# Tuning a nanobody against a Streptomyces monooxygenase

A histidine sits on a β-strand of the antibiotic biosynthesis monooxygenase from Streptomyces, beside helices that carry aromatic residues and several glutamates. This patch was the binding site for a nanobody design. All structures and binding outcomes here were computed, and none came from an assay.

Target sequence: MSTAPAPLPVVDRDDSGVTVLNRWVTAPPEEQRALADAVLAAWSRGEWPAGLLAVHTFVSTSGDTVFGWEQWTGDEALRAFGTAGGAGGVHAGGLGDAERAGRAGLDARIAAAAGGAQGPEPLLCRPHRSSVTGTRDVPTCIVITTFAFEEAAAARAWSDAVCHADATQPEPTPGGISRHFLIGLDGTQVLNYSEWLDEESHRTFLENPAQTPEWRKVEEFTGLTHGPGRRCRPHGGLTAPGGTAA

Starting nanobody: QVQLVETGGGLVQAGGSLRLSCVASGGTVSSYNMGWFRQAPGKERDFVAGIIWSDDFIYYQDSVKGRFTISRDNAKNTVYLQMNSLKPEDTAVYYCKASRGPFSLYSESNAVWGRGTLVTVSS

The two are predicted to dock like this:
């Protein structure tokens, strides 16, 4: 079994059934890269779990956040990883926590390396819809944002409306490469993962929204609350042995 | 329901500085996209500066970059606009806006506006 580094996830891959987004808040900004390295190292030390497709990390440009991105084939594989280290019982504390199988062992290995970081704060979600330009441009800015909707139907409708607005505007958004929407397990949270040529392109989009009727409809949705969000840079990733790069 | 009150406007000489304040009540500024807009005589209301989402994504109109600074103090439930190196073309009524639009401050269905504060920059 071997893993190969990959800088960015293939978010809209057909075989991904569930994604886990983990967020750590790092106290001093200089700890950010060390934590991101430690997360990937923690995944590398265990056996690669059945049904894990890829793991990626991102570091926020603000210097205070690390994201972990796990792509799984489905709920059964994710649940099995969650229970492999004896999740059903109280384990005696002490030496060897980091040697446990499954999520408990992974979490202990990360915590041992985490310094003062707070987390992970997980969000479990399913791929829902994507808008991809097909450009060969390589993204340097990743934007990870979350939204909470009062109603599950609105979460889906809003995500669809954004992709529709992208698809129907007369010109592609300058520097926009992709948008991917994933929906939390209870249906009310939306994870928006988007790829941009650079930070300036994303800033320009926010400052100069398109004036099409479809984009105006996107902006007039109600019943949502903003969650955490950050501009990020790619950091690193690990893929399943024998996996296919996009 | 959130209400916004702007203060700090007035008459200032070109090259001078002013600090505007927008105090919110009935809601928390961190729950909204917060921004400043201005309306010069005979012109449409125009974006100046904004903080989008709870994560302090900060944006400026090109003409004010480097001169104006938006900031937020969550403990005081207040958004500020520090205006330096003021020019006569900065003369306008300045409005604070709170919005829950998903990507921008331009949503009207979720918007609350303050009453405005007049800034006059004399040459």
């Amino acid at each position: 079994m071997s893993t190969a580094p990959a800088p960015l996830p293939v978010v809209d891959r057909d075989d991904s059934g569930v994604t886990v987004l983990n967020r750590w808040v790092t106290a001093p900004p200089e700890e950010q890269r060390a934590l991101a390295d430690a997360v990937l190292a923690a995944w590398s030390r265990g056996e690669w779990p059945a049904g894990l497709l890829a793991v990626h990390t991102f570091v926020s440009t603000s210097g205070d956040t690390v994201f972990g991105w796990e792509q799984w084939t489905g709920d059964e594989a994710l649940r099995a990883f969650g229970t492999a280290g004896g999740a059903g019982g109280v384990h005696a504390g002490g030496l060897g926590d980091a040697e446990r199988a499954g999520r408990a062992g992974l979490d202990a290995r990360i915590a041992a390396a985490a310094g003062g970081a707070q987390g992970p704060e997980p969000l479990l979600c399913r791929p829902h819809r994507s808008s991809v330009t097909g450009t060969r441009d390589v993204p340097t800015c990743i934007v990870i944002t979350t939204f909470a909707f009062e109603e599950a139907a609105a979460a889906r409708a809003w995500s669809d409306a954004v992709c529709h607005a992208d698809a129907t505007q007369p010109e592609p958004t300058p520097g926009g490469i992709s948008r991917h929407f994933l929906i939390g397990l209870d249906g009310t949270q939306v994870l928006n993962y988007s790829e941009w040529l650079d930070e300036e392109s994303h800033r320009t989009f926010l400052e100069n929204p398109a004036q099409t009727p479809e984009w105006r409809k996107v902006e007039e949705f109600t019943g949502l609350t903003h969650g955490p969000g950050r501009r990020c840079r790619p950091h690193g990733g690990l893929t399943a042995p024998g996996g296919t790069a996009a | 329901q959130v209400q916004l009150v702007e203060t700090g406007g007035g008459l200032v000489q070109a090259g001078g500085s002013l600090r505007l304040s927008c105090v919110a009540s009935g809601g928390t500024v961190s729950s909204y996209n917060m921004g400043w807009f201005r309306q010069a005589p005979g012109k449409e209301r125009d974006f100046v500066a904004g903080i989008i989402w709870s994560d302090d994504f900060i944006y400026y109109q090109d003409s004010v970059k480097g001169r104006f600074t938006i900031s937020r103090d969550n403990a005081k439930n207040t958004v500020y606009l520090q205006m330096n190196s003021l020019k006569p073309e900065d003369t306008a009524v300045y409005y604070c806006k709170a919005s829950r639009g998903p990507f921008s401050l331009y949503s009207e269905s979720n918007a609350v506006w303050g009453r405005g504060t007049l800034v006059t920059v004399s040459s």

Numbering runs sequentially along each chain and follows no antibody scheme. Residues above 123 belong to the target, and lower ones to the binder unless stated otherwise.

In the starting model, W53 in CDR2 met that histidine, H226, while F103 in CDR3 lay among the target's hydrophobic side chains. Each round applied substitutions to the best design so far, called the reference.

1. Under Y59->W + E108->I, the predicted interface became far weaker. Y59 in CDR2 had rested against R203, L206 and E207 and hydrogen-bonded to R231, while E108 in CDR3 had made a backbone hydrogen bond to E220. The variant could not be placed reliably, so its new contacts were unknown. Tryptophan may have been too bulky, but the two effects could not be separated.

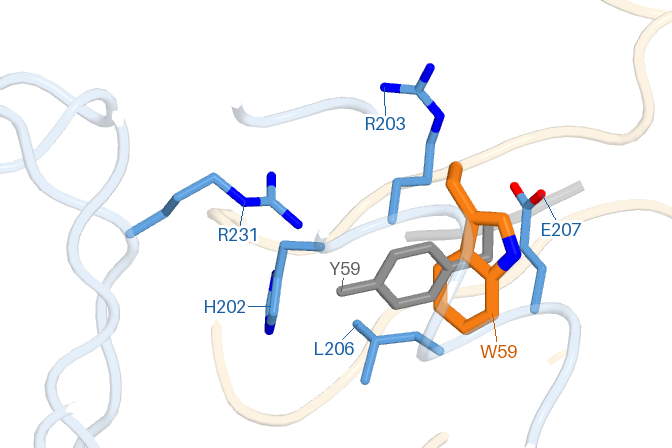
Y59->W near target H202, R203, L206, E207 and R231, with the old side chain gray, the new one orange and target residues blue. In every panel, a dashed line is a polar contact in that particular model; the discussion ignores those that don't recur across predictions.

2. Two changes were made in CDR3, R100->N + G101->D, and the predicted outcome was a decline in binding. N100 settled against L224, which arginine had only grazed. D101 lost glycine's backbone hydrogen bond to H226 and brought a negative charge close to E219, while neighboring P102 slipped off V218 and E219. Repulsion between the carboxylates was a plausible cause.

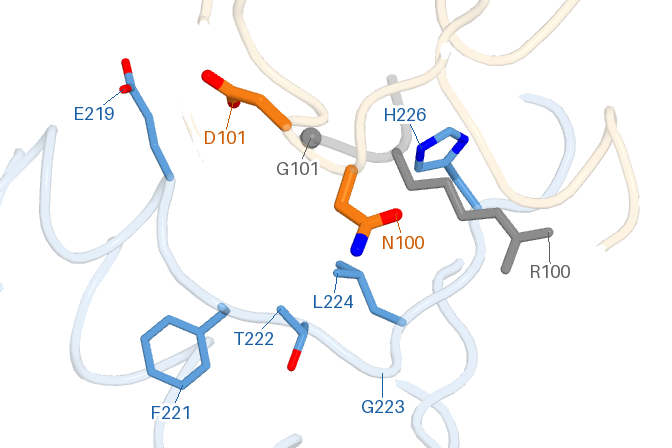
R100->N + G101->D beside target E219, F221, T222, L224 and H226.

3. With S54->Q + Y59->F, the binder was expected to bind much as before. In CDR2, Q54 gave up serine's hydrogen bond to the G227 backbone. F59, lacking a hydroxyl, lost the bond to R231 but stayed against R203, L206 and E207. This suggested that both bonds were dispensable and that a phenyl ring was enough at 59.

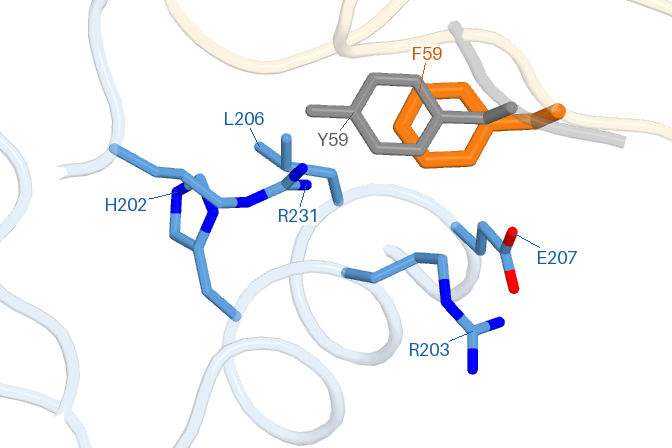
Y59->F among target H202, R203, L206, E207 and R231.

4. The W53->T variant roughly kept its predicted affinity. Tryptophan had covered T145, F147, L206 and H226. The much smaller threonine reached only H226, but still hydrogen-bonded to it. Nearby F57 picked up contact with L206, perhaps making up for some of the lost hydrophobic surface.

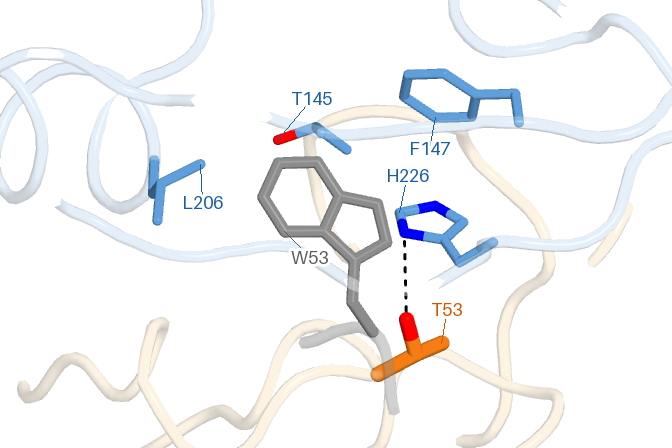
W53->T facing target T145, F147, L206 and H226.

5. G101->A + F103->L against the reference: about equivalent in predicted binding. A101 preserved the backbone bond to H226. L103 no longer reached V162, L206 or V218, but kept W158, F205, W215 and its backbone bond to E219. The pocket apparently accepted a smaller hydrophobic side chain.

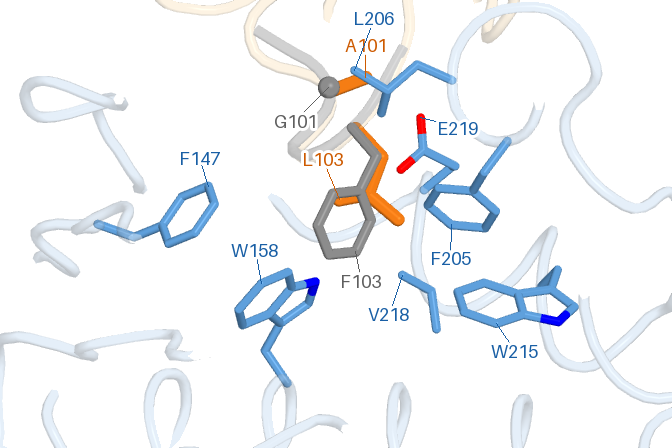
G101->A + F103->L with target F147, W158, F205, L206, W215, V218 and E219.

6. After S31->T + R100->T + Y106->R, the binder was predicted to bind about as before. T31 in CDR1 brushed H226, and position 100 stayed at the fringe of L224 and H226. In CDR3, R106 traded tyrosine's contact with P209 for a glancing one with E207. Some hydrogen bonds from S104, S107 and S109 to E219 and E220 disappeared, so gains and losses may have canceled.

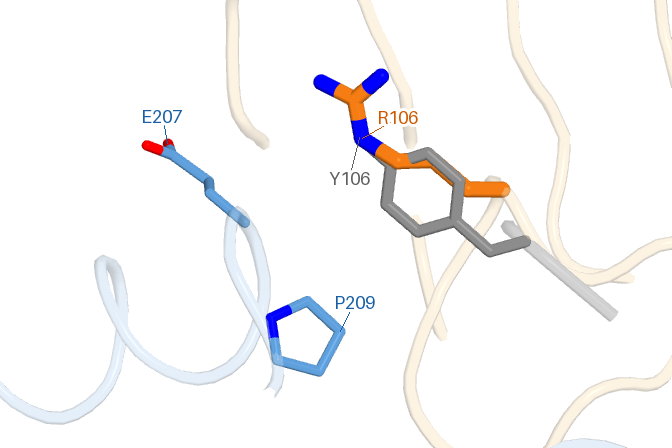
Y106->R beside target E207 and P209.

7. Under S54->E + Y59->K + S104->V, the modelled interface became far weaker. No trustworthy binding mode emerged to show the new contacts. Lysine replaced an aromatic ring with a positive charge near R203 and R231, and valine could not reproduce the S104 hydroxyl's bond to E219. Either might have hurt, as might the new charge at 54, whose serine had bonded to G227.

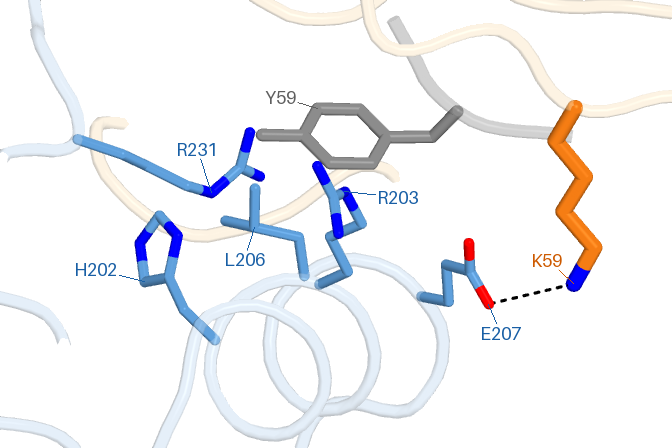
Y59->K near target H202, R203, L206, E207 and R231.

8. A single change was made, S31->T, and the predicted outcome was an improvement, making this the new reference. Serine had made no steady contact, and threonine only skimmed H226. Meanwhile L206 exchanged its contact with W53 for one with F57. The branched side chain may have steadied CDR1, but the contacts did not really explain the gain.

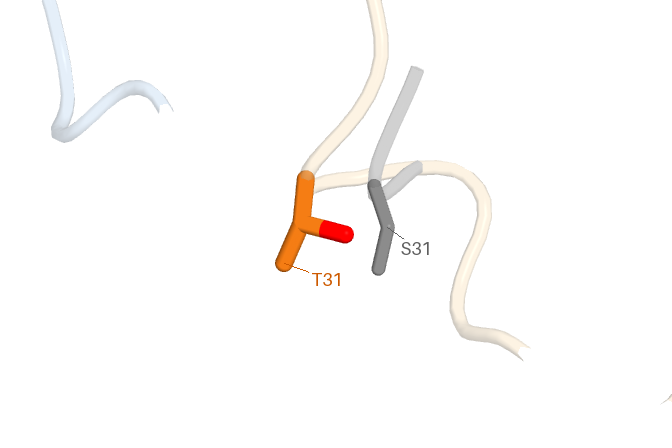
S31->T, with no target residue close enough to be drawn.

9. With Y106->R + S109->A, the binder was expected to bind far less avidly. R106 barely reached P209, where tyrosine had sat snugly. A109, further along CDR3, still touched E220 but lacked serine's hydrogen bonds to it. The bonds from S104 to E219, N110 to F221 and D56 to the target's S62 also went, suggesting a broad loosening.

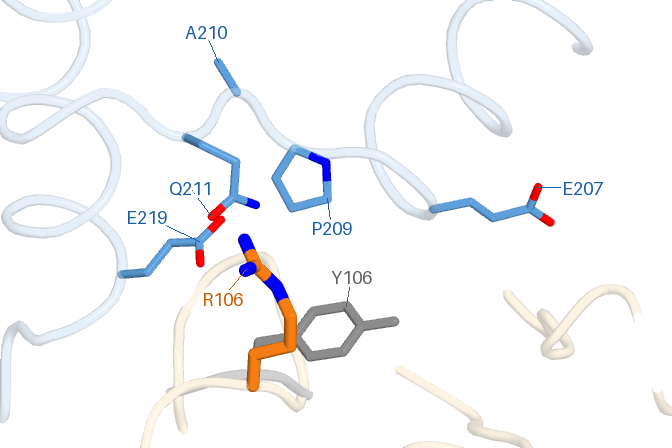
Y106->R with target E207, P209, A210, Q211 and E219.

10. The Y59->Q + G101->L + P102->S variant lost a great deal of predicted affinity. Its position on the target was too uncertain to read. In the reference, Y59 had touched E207, G101 had lain at the edge of E219 and H226, and P102 had nestled against W158, V218 and E219. Removing two rings while adding bulk at 101 could have disturbed both loops.

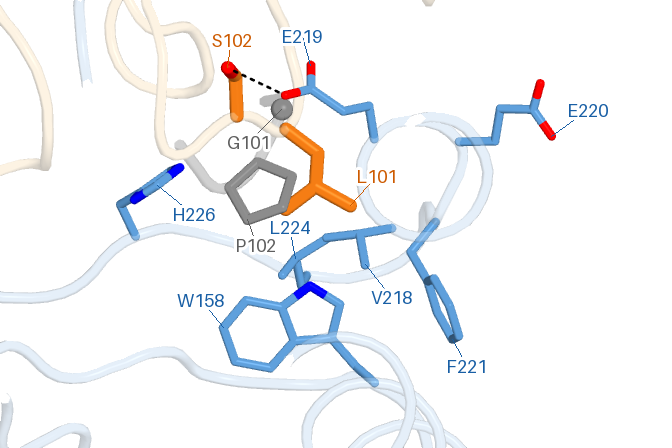
G101->L + P102->S near target W158, V218, E219, L224 and H226.

11. R100->T + S109->A against the reference: stronger in the prediction, so both were carried forward alongside T31. T100 left arginine's contact with T225 and lay lightly by F221, L224 and H226. Unlike in round 9, A109 kept a backbone bond to E220 and also touched T222. N110 gained a bond to the T222 backbone, P102 reached F147 and S104 reached P209, although D56 lost its salt bridge to R230. CDR3 seemed to have reseated, with neither substitution clearly responsible.

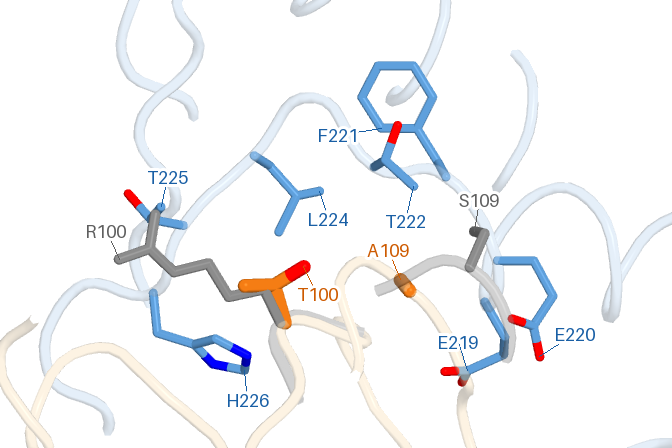
R100->T + S109->A along target E220, F221, T222, L224, T225 and H226.

12. After W53->L + Y106->R, the binder was predicted to bind more loosely. Leucine kept T145 and H226 but lost F147 and L206, and had no polar group to hydrogen-bond with the histidine, as both tryptophan and threonine had. R106 left P209 and only grazed E207, while S104 lost its backbone bond to E219. Both loops gave something up, so either could account for the decline.

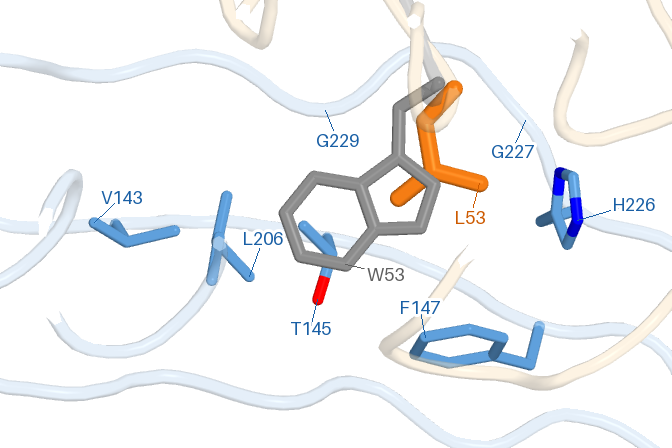
W53->L facing target V143, T145, F147, L206 and H226.

13. Under I52->N + W53->L, the predicted interface became far weaker. I52 in CDR2 had skimmed L206 and H226, whereas asparagine made no lasting contact. L53 retained only H226. The histidine lost its hydrogen bonds from both position 53 and N33, and A109 and N110 let go of T222. Weakened anchoring around H226 was a possible explanation.

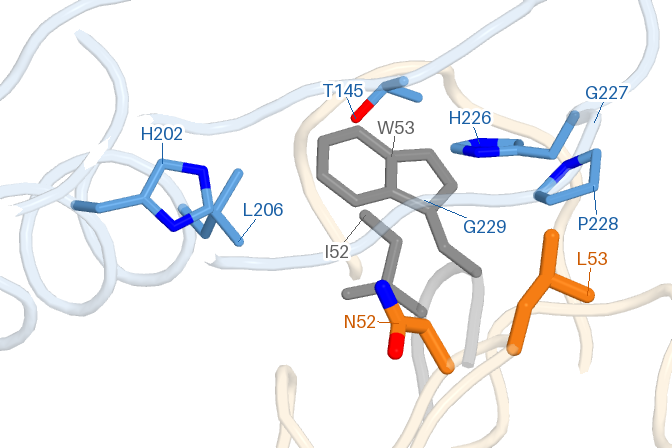
I52->N + W53->L near target T145, H202, L206, H226 and G227.

14. The next change was N33->D + S54->T, and the predicted outcome was a steep decline. D33 in CDR1 still hydrogen-bonded to H226, though it added a charge there. In this reference, S54 had bonded to R230 and the G229 backbone, whereas T54 merely leaned on R230. F103 also lost its packing against E219. Since position 54 had tolerated glutamine in round 3, the missing bonds might not have been the whole story.

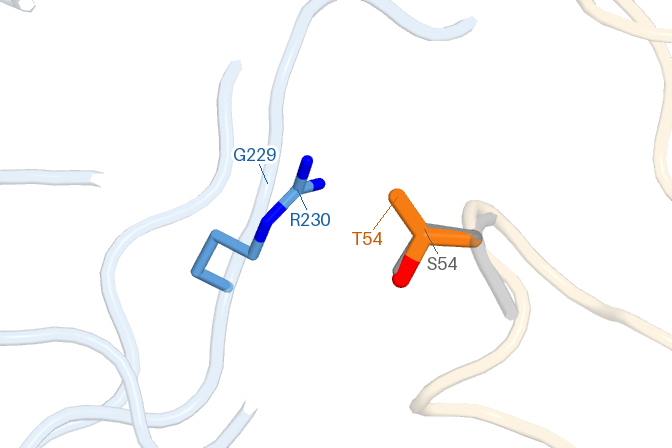
S54->T beside target G229 and R230.

15. With V29->I + I52->N + Y106->R, the binder was expected to bind far more avidly, and it became the reference. Position 29 in CDR1 made no steady contact before or after, and N52 only brushed L206. R106 left P209 and this time hydrogen-bonded to the E207 backbone, a suitable partner for arginine's donor groups. Framework F47 also met E207, while W53 and D56 gained bonds to the backbone of G227 and R231. These gains apparently outweighed losing the N33 bond to H226 and some P102 packing. N52 and R106 had both appeared in poorer designs, so the credit belonged to the combination.

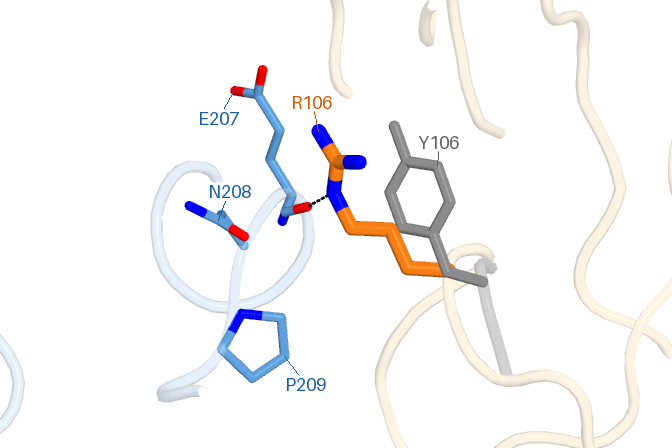
Y106->R beside target E207, N208 and P209.

16. The W53->T + S104->M variant lost much of its predicted affinity. No dependable complex was found. W53 had covered T145, F147 and H226 and bonded to G227, while S104 had touched P209 and bonded to L206 and E219. Because T53 was tolerated in round 4, the long, nonpolar methionine was the likelier culprit, although tryptophan may have mattered more in this background.

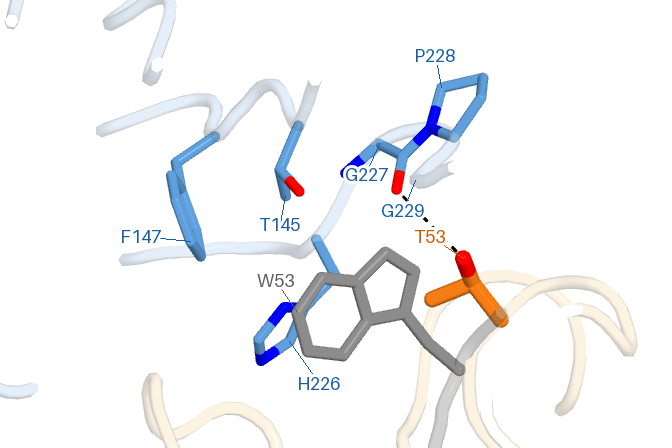
W53->T facing target T145, F147, H226, G227, P228 and G229.

The best design came from round 15 and carried V29->I + S31->T + I52->N + R100->T + Y106->R + S109->A. It had a confidently modelled interface and was predicted to bind far better than the start.

Final nanobody: QVQLVETGGGLVQAGGSLRLSCVASGGTISTYNMGWFRQAPGKERDFVAGINWSDDFIYYQDSVKGRFTISRDNAKNTVYLQMNSLKPEDTAVYYCKASTGPFSLRSEANAVWGRGTLVTVSS

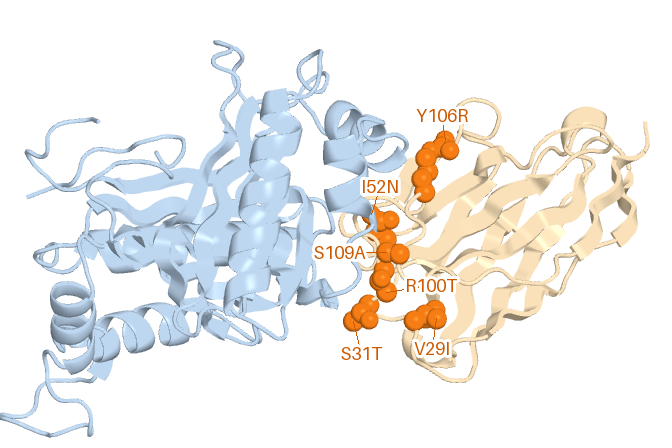
The final complex, with the target pale blue, the binder pale orange and side chains that differ from the start shown as orange spheres.

For this target, the predictions favored hydrophobic anchors surrounded by hydrogen bonds, many to the target's backbone. Position 103 suited phenylalanine or leucine against W158, F205 and W215, with P102 alongside. Position 53 suited a side chain that could both pack and hydrogen-bond near H226, preferably tryptophan in the later designs. F57 covered the surface around H202 and L206, and 59 accepted tyrosine or phenylalanine.

Elsewhere, the models favored glycine or alanine at 101, serine at 104 and threonine at 31, with S54 and D56 bonding along the G229 to R231 strand. T100 and A109 helped as a pair, and R106 featured in a predicted gain only alongside I29 and N52, when it bonded to the E207 backbone.

The predictions argued against an acidic residue at 101 near E219, leucine at 53, valine or methionine at 104, and tryptophan, lysine or glutamine at 59. They also disfavored D33 with T54. Each of these warnings came from combined substitutions, so none was established on its own.